# Tuning a nanobody against a DUF5329 family protein

The surface this nanobody covers is a patch of helices and neighboring loops on a DUF5329 family protein from Thermodesulfobacteriota. The helices display aromatic and charged side chains, while the loops are largely polar.

Target sequence: MFILIFALYLSLETIPSFADVTESQKPEVEHLLEFVESSNCLFERNGSQHDGKEAAKHIKRKYKHFRDQITTTEEFIEFSGTKSTISGKNYLIYCGNNEPIESSVWLLEELTLFRNQS

Starting nanobody: QVQLQESGGGLVQAGGSLRLSCAASEHISSSYDVGWFRQAPGKEREFVAAIESFEDSPYYADSVKGRFTISRDNAKRTQYLQMSSLKPEDTAVYYCAAFGMVREGGKAELKRYWGQGTQVTVSS

Co-folded model of the target and the binder:
């Protein structure tokens, strides 16, 4: 009885294979996706501008593909929202008349604000 | 191992057109950017055109916008560069490329694949 229960617990605890972000970080990823989707900013990818809906859809596709390599919200930003692989160019965010900002910086700033609210 | 093979290069008069093809030995995931680079004698290799990963969206260097069109046919494992309104300045060796992430043993690795190159010569 105890040996079977102990072995079952060890099996469950020793095989974390393709983890997503932690349960506590899932709200952070969801917030960032909603932040992108609802933004009034334009996302520049490889010289073409996209609205927040298109940008969020793109980031969601990359996230789904890389999910097994993404264990933190910061890694979600790095793999899914940062740059083109072939050009090596960072995605740029244009909000109003402000200077453009790198997508990674923009998302990390929002993550910091989100974490400070709670 | 993915291998890329270019074809369709050659000699063409200014104002003419060529279509380059790039065949892959294996299926290339939508997680790859696929594209074309070129290198003129004595110059560094420069970006020409690519199809953005996950979106199948083309993008171009400023010097070729409006004249070149990139496309891909995943069923044939082939990408194309349609070149029109060619100029002598387009003379170069053209290289097909694929850049992307693959899963190997549960790890993501950046992979870069290059073709051997095909010569394009545009005479005036």
């Amino acid at each position: 009885m105890f040996i079977l229960i102990f072995a079952l617990y060890l099996s469950l605890e020793t095989i974390p294979s393709f983890a997503d972000v932690t349960e506590s970080q899932k709200p952070e990823v969801e917030h960032l996706l909603e932040f992108v989707e609802s933004s009034n900013c334009l996302f520049e990818r490889n010289g073409s501008q996209h609205d927040g809906k298109e940008a969020a859809k793109h980031i969601k596709r990359k996230y789904k593909h890389f999910r097994d390599q993404i264990t933190t919200t910061e890694e979600f930003i790095e793999f899914s929202g940062t740059k083109s692989t072939i050009s090596g160019k960072n995605y740029l965010i244009y909000c109003g008349n402000n200077e453009p900002i790198e997508s990674s910086v923009w998302l990390l700033e929002e993550l910091t604000l989100f974490r400070n609210q709670s | 191992q993915v291998q890329l093979q270019e074809s369709g290069g050659g000699l063409v008069q200014a104002g003419g057109s060529l279509r380059l093809s790039c065949a892959a030995s294996e299926h290339i995931s939508s997680s790859y950017d696929v594209g074309w680079f070129r290198q003129a004698p004595g110059k560094e290799r420069e970006f020409v055109a690519a199809i953005e990963s996950f979106e199948d969206s083309p993008y171009y260097a400023d010097s070729v916008k409006g004249r070149f069109t990139i496309s891909r046919d995943n069923a044939k494992r082939t990408q194309y560069l349609q070149m029109s309104s060619l100029k002598p300045e387009d003379t170069a060796v053209y290289y097909c490329a694929a850049f992307g992430m693959v899963r190997e043993g549960g790890k993501a690795e950046l992979k870069r694949y290059w073709g051997q190159g095909t010569q394009v010569t545009v005479s005036s």

Every structure and binding outcome here comes from computation rather than experiment. Numbering runs sequentially along each chain, without an antibody scheme.

At the start, the nanobody's CDR2 loop sets F54 against target R61, K62 and H65. Its F37, A50 and F99 gather around target I86, and M101 in CDR3 meets target F66 and F79. Each step modifies the parent sequence, the best design so far.

## 1. S57->D + R103->G

Q: Does predicted binding rise after S57->D + R103->G?

A: No, it falls. In the parent, CDR2's S57 has no lasting contact and CDR3's R103 only grazes target Q69. The variant cannot be placed reliably, and those sparse contacts do not explain why.

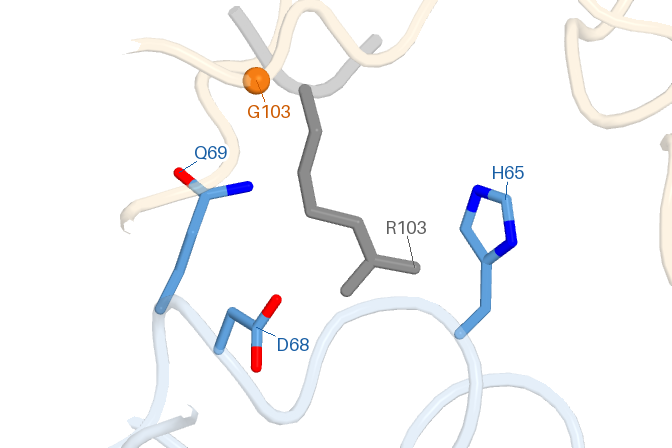
R103->G near target H65, D68 and Q69, with the old side chain gray, the new one orange and target residues blue. The close-ups each come from a single predicted structure, whose polar contacts are dashed; some don't hold up in repeat predictions, and the text doesn't count them.

## 2. Y59->N

Q: Y59->N would impair recognition of the target. True?

A: Not true; predicted recognition stays steady. The CDR2 tyrosine rests against target N46 and S87 and hydrogen-bonds to target S84, whereas asparagine only brushes target N46. Those contacts seem dispensable here, but with no gain, the parent keeps Y59.

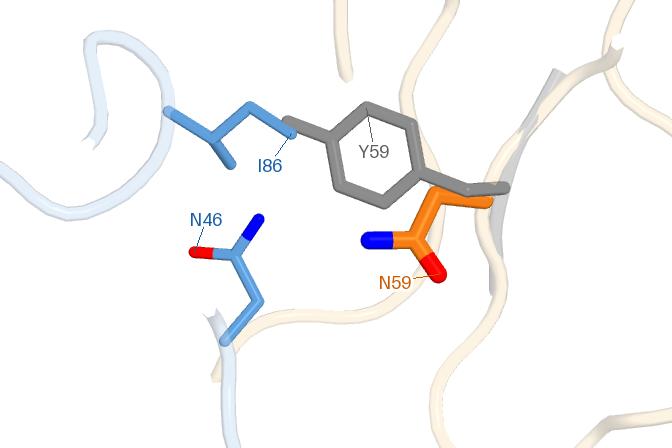
Y59->N beside target N46 and I86, with the old binder laid onto the new pose.

## 3. A108->Y

Q: What happens to binding when the nanobody carries A108->Y?

A: Predicted binding deteriorates. This CDR3 alanine lightly touches target Q69, and the tyrosine variant finds no convincing pose. There may be too little room for a large ring.

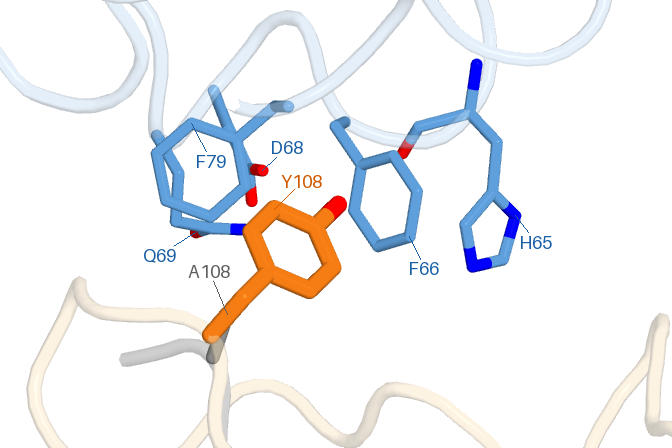
A108->Y laid onto the parent's pose, among target H65, F66, D68, Q69 and F79.

## 4. F54->G + Y59->H

Q: Does predicted binding rise after F54->G + Y59->H?

A: No, it falls. The parent's F54 lies across target R61, K62 and H65, and its Y59 meets target N46, S84 and S87. The variant has no dependable pose. Since position 59 tolerates asparagine, losing the phenylalanine ring is a plausible cause, though it is not tested alone.

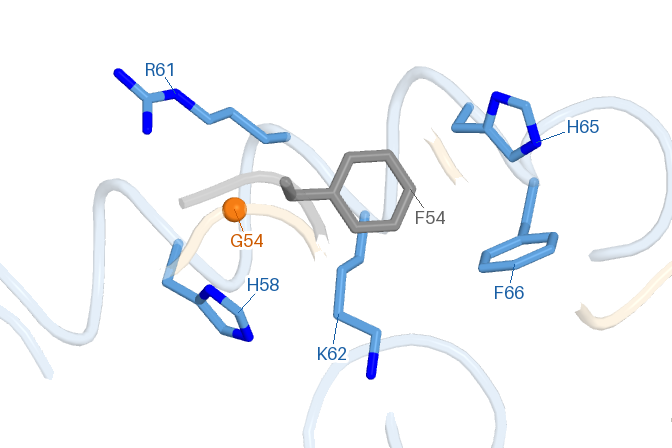
F54->G laid onto the parent's pose, with target H58, R61, K62, H65 and F66.

## 5. S31->T + E55->D + F99->E + K111->F

Q: S31->T + E55->D + F99->E + K111->F would impair recognition. True?

A: True, predicted recognition is severely impaired. In the parent, E55 hydrogen-bonds to target H58 and forms a salt bridge with target R61, while F99 covers target T85 and I86. CDR1's S31 skims target H65, and CDR3's K111 has no stable partner. No reliable complex emerges, and no single substitution can take the blame.

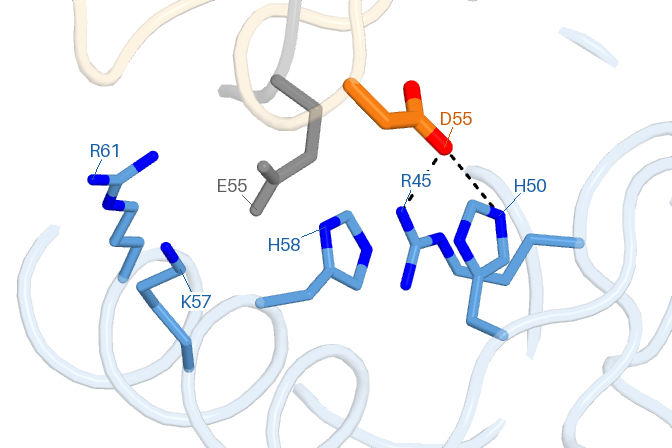
E55->D with target R45, H50, K57, H58 and R61.

## 6. M101->I

Q: What happens to binding with M101->I?

A: Predicted binding improves, making this the parent sequence. Isoleucine keeps methionine's packing against target F66 and F79 and adds target Q69. Elsewhere, binder S53 gains a hydrogen bond to target H65. A branched, less flexible hydrophobic side chain may sit more snugly against the two rings.

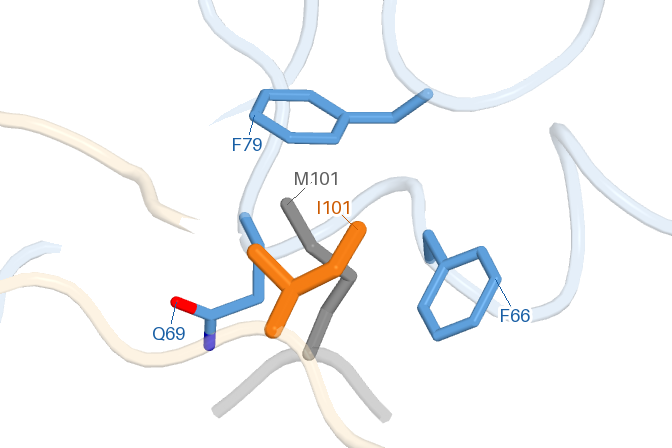
M101->I with target F66, Q69 and F79, the old binder laid onto the new pose.

## 7. F99->E

Q: Does predicted binding rise after F99->E?

A: No, it stays flat. Glutamate in CDR3 keeps the packing on target I86 but gives up target T85. Meanwhile, binder D33 gains a hydrogen bond to target T85, and binder R112 gains one to the backbone of target I86. These bonds may offset the lost ring. The parent keeps F99.

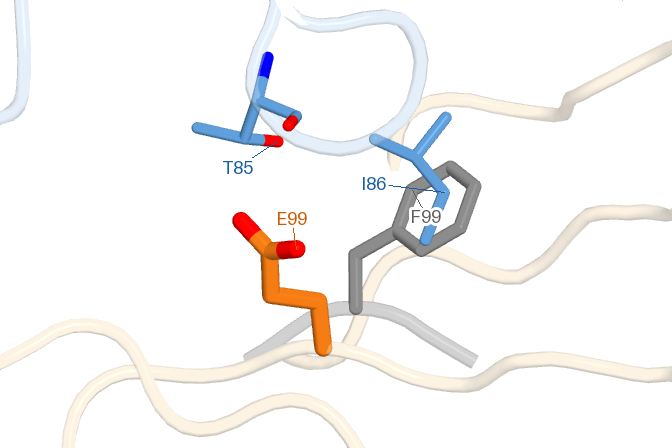
F99->E beside target T85 and I86.

## 8. E55->D

Q: E55->D would impair recognition. True?

A: True, modelled recognition is impaired. The CDR2 glutamate hydrogen-bonds to target H58, while aspartate merely grazes target R61. The charge is unchanged, so the cost in this parent probably comes from a side chain one carbon shorter.

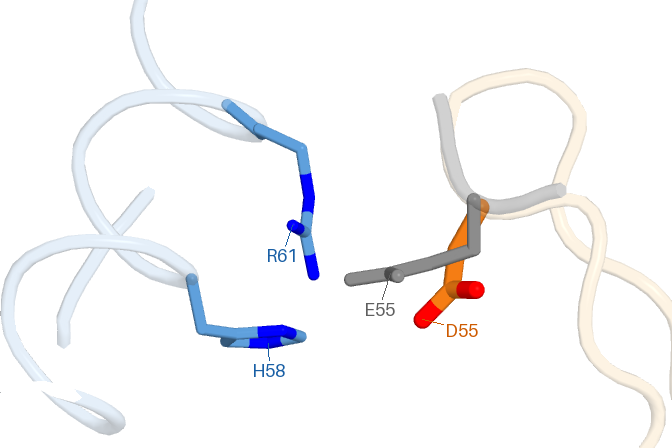
E55->D beside target H58 and R61.

## 9. E52->S

Q: What happens to binding when the nanobody carries E52->S?

A: Binding is expected to weaken. This CDR2 glutamate lightly touches target H58, S84 and T85, and serine holds no consistent contact. Glutamate's reach or charge may matter more than such faint contacts suggest.

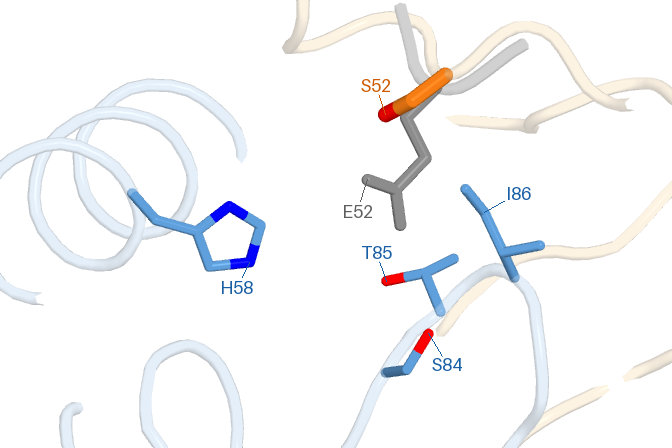
E52->S with target H58, S84, T85 and I86.

## 10. E109->N

Q: Does predicted binding rise after E109->N?

A: No, it falls sharply. E109 in CDR3 only brushes target F79, yet the asparagine variant has no trustworthy pose. The contacts do not explain so large a loss.

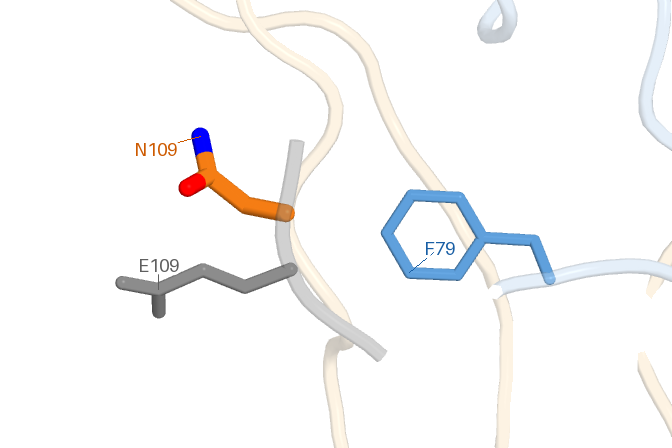
E109->N laid onto the parent's pose, near target F79.

## 11. S31->L + E52->R + R103->S + R112->L

Q: S31->L + E52->R + R103->S + R112->L would impair recognition. True?

A: True, computed recognition suffers badly. In this parent, R103 hydrogen-bonds to the backbone of target Q69, leans on target T71 and forms a salt bridge with target E75. Binder S31 bonds through its backbone to target H65, binder E52 skims target H58, S84 and T85, and binder R112 has no regular partner.

The variant cannot be placed with confidence. Losing the salt bridge and reversing the charge at position 52 are both plausible causes.

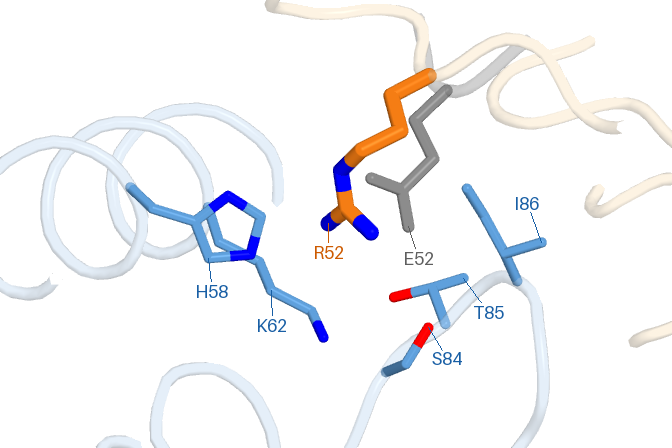
E52->R laid onto the parent's pose, with target H58, K62, S84, T85 and I86.

## 12. S31->Q + E55->D + A98->I + F99->E

Q: What happens to binding with S31->Q + E55->D + A98->I + F99->E?

A: Predicted binding improves greatly, and all four substitutions enter the parent sequence. Where serine offers a backbone hydrogen bond to target H65, Q31 bonds to that residue's backbone and to target D68 and Q69, also packing against the latter. Glutamine's long arm and amide, which both donates and accepts hydrogen bonds, seem suited to this polar stretch.

Binder D55 trades the bond to target H58 for packing on target R61. Binder I98 newly grazes target I86, and binder E99 stays against it, although framework F47 loses its packing there. Binder D33 and E52 gain hydrogen bonds to target T85, with E52 also resting on target S84.

Individually, E55->D hurts and F99->E is neutral, so the gain likely involves the other two substitutions or the combination.

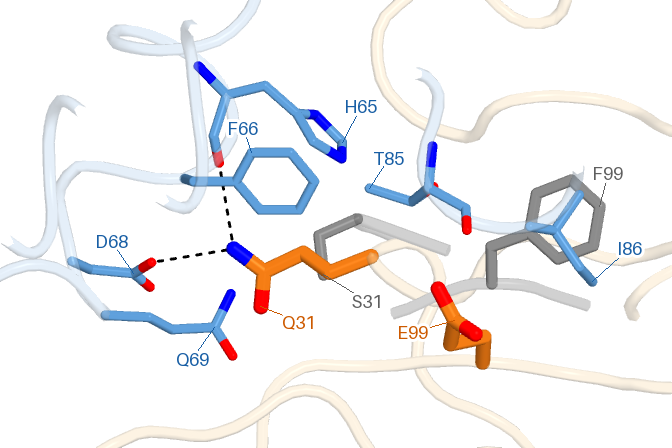
S31->Q and F99->E with target H65, F66, D68, Q69, T85 and I86.

## 13. G35->V + S53->L + Y59->S + E109->I

Q: Does predicted binding rise after G35->V + S53->L + Y59->S + E109->I?

A: No, it drops steeply. The parent's S53 packs against and hydrogen-bonds to target H65, and its Y59 lies on target N46 and S87. Its G35 and E109 just touch target I86 and F79, respectively. The variant yields no credible pose. Replacing serine's small hydroxyl group with bulky leucine could contribute, but the effects cannot be separated.

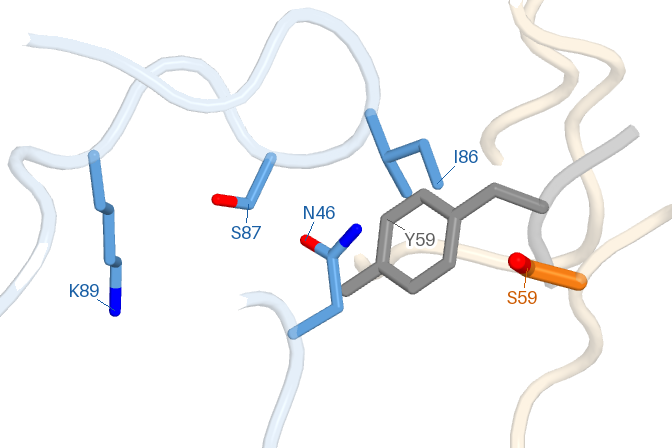
Y59->S with target N46, I86, S87 and K89.

## 14. A50->V + A108->S

Q: A50->V + A108->S would impair recognition. True?

A: True, predicted recognition is impaired. Valine in CDR2 presses on target I86, which alanine only grazes. Binder S108 keeps the packing on target F79 and adds hydrogen bonds with target Q69 and E75, while binder Y59 gains one to target R45.

However, binder Q31 loses its bond to target D68, and binder E52 loses its hold on target S84 and T85. The new contacts may come at the expense of more useful ones.

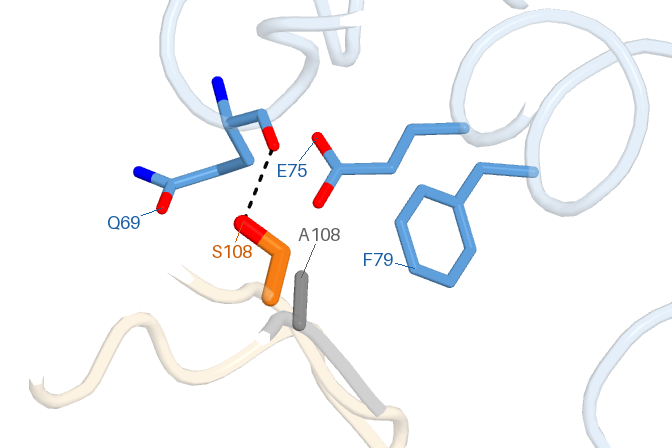
A108->S with target Q69, E75 and F79.

## 15. Q31->L + E52->S + S53->P + R103->F

Q: What happens to binding with Q31->L + E52->S + S53->P + R103->F?

A: Modelled binding deteriorates severely. All four parent residues make hydrogen bonds: Q31 to target H65, D68 and Q69, E52 to target T85, S53 to target H65, and R103 to target Q69 and T71, alongside its salt bridge to target E75. No reliable pose remains, plausibly because so much polar chemistry disappears at once.

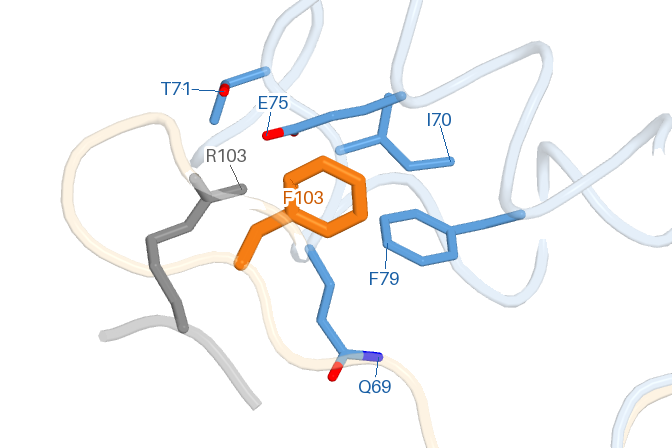
R103->F laid onto the parent's pose, with target Q69, I70, T71, E75 and F79.

## 16. E99->D

Q: Does predicted binding rise after E99->D?

A: No, it falls. Aspartate still rests on target I86 and adds a hydrogen bond to target T85. Binder F47 and Y59 gain packing on target I86 and S84, respectively, and binder E52 swaps packing for a hydrogen bond at target S84. But binder Q31 loses its bonds to target D68 and Q69, which may outweigh those gains.

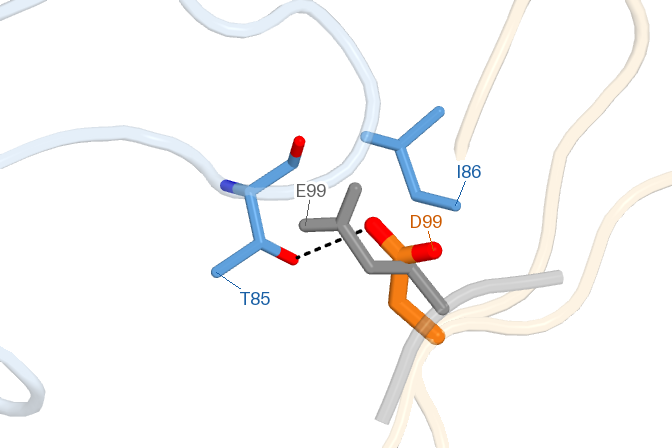
E99->D beside target T85 and I86.

## 17. E99->F + R103->T + A108->I + L110->N

Q: E99->F + R103->T + A108->I + L110->N would impair recognition. True?

A: True, predicted recognition is far poorer. The pose shifts, and although binder F99 adds target F66 and T85 to its packing, T103 keeps none of arginine's links to target Q69, T71 and E75. Binder I108 leaves target F79 to lean on target Q69. Binder N110 hydrogen-bonds to that same glutamine, abandoning leucine's packing on target F79 and T85.

Binder Q31 also loses its hydrogen bonds, suggesting that these CDR3 changes pull CDR1 out of place.

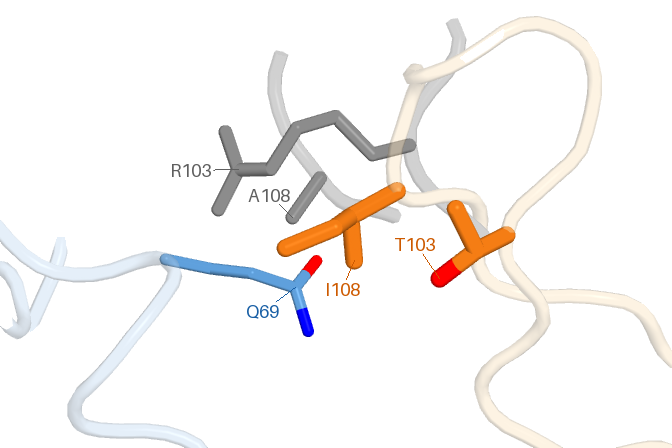
A108->I and R103->T near target Q69, with the old binder laid onto the new pose.

## 18. S30->Y + E109->R

Q: What happens to binding when the nanobody carries S30->Y + E109->R?

A: Predicted binding improves, and both substitutions are kept. Tyrosine in CDR1 lies against target H65, which serine only brushes, and binder Q31 gains packing on target F66. Arginine, like glutamate before it, merely grazes target F79. The ring's broader surface is a plausible contributor, but the charge reversal could matter too.

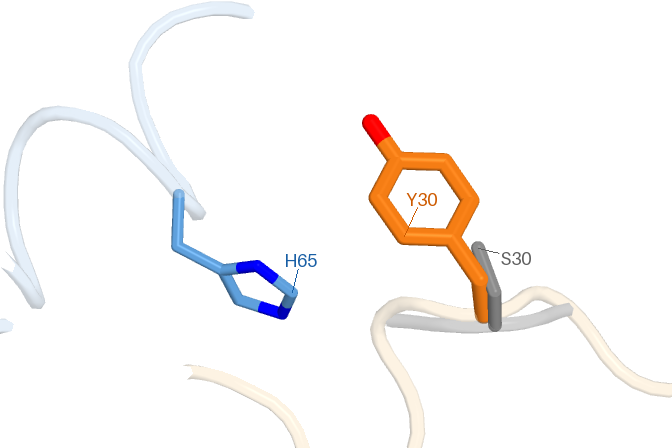
S30->Y beside target H65.

## What this target wants from a binder

The best design comes from step 18 and is predicted to bind far better than the start, with a confidently modelled interface. It carries S30->Y + S31->Q + E55->D + A98->I + F99->E + M101->I + E109->R.

Final sequence: QVQLQESGGGLVQAGGSLRLSCAASEHISYQYDVGWFRQAPGKEREFVAAIESFDDSPYYADSVKGRFTISRDNAKRTQYLQMSSLKPEDTAVYYCAIEGIVREGGKARLKRYWGQGTQVTVSS

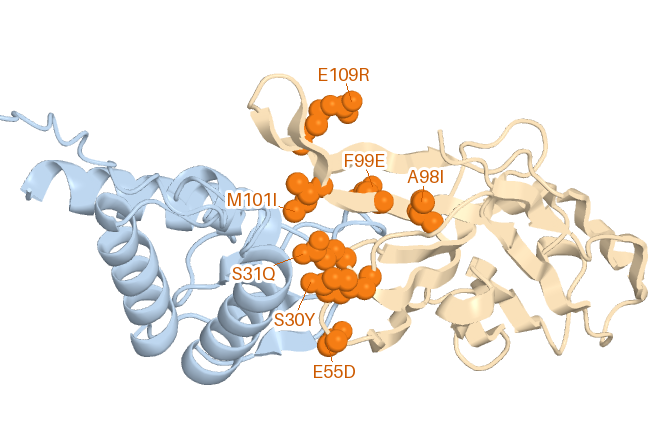
The final complex, with the target pale blue, the binder pale orange and side chains that differ from the start as orange spheres.

Around target H65, the predictions favor aromatic packing mixed with hydrogen bonds: rings at binder positions 30 and 54, a small hydroxyl at 53, and a glutamine at 31 that reaches target D68. Around target F66 and F79, they favor aliphatic side chains, namely binder I101, A108 and L110, with R103 nearby pairing with target E75. Only the isoleucine's benefit is isolated by a single substitution.

The target's S84 to S87 loop takes a mixed partner. Binder F37, F47 and A50 supply nonpolar surface, D33 and R112 supply hydrogen bonds, and E52 packs there while forming a salt bridge with target K62. Binder position 99 accepts phenylalanine or glutamate in one parent, and glutamate beats aspartate in another.

The predictions disfavor serine at binder position 52, tyrosine at 108, asparagine at 109, shortening E55 on its own, and every tested combination that removes F54 or R103. They also disfavor gaining local contacts while giving up the hydrogen bonds of binder Q31.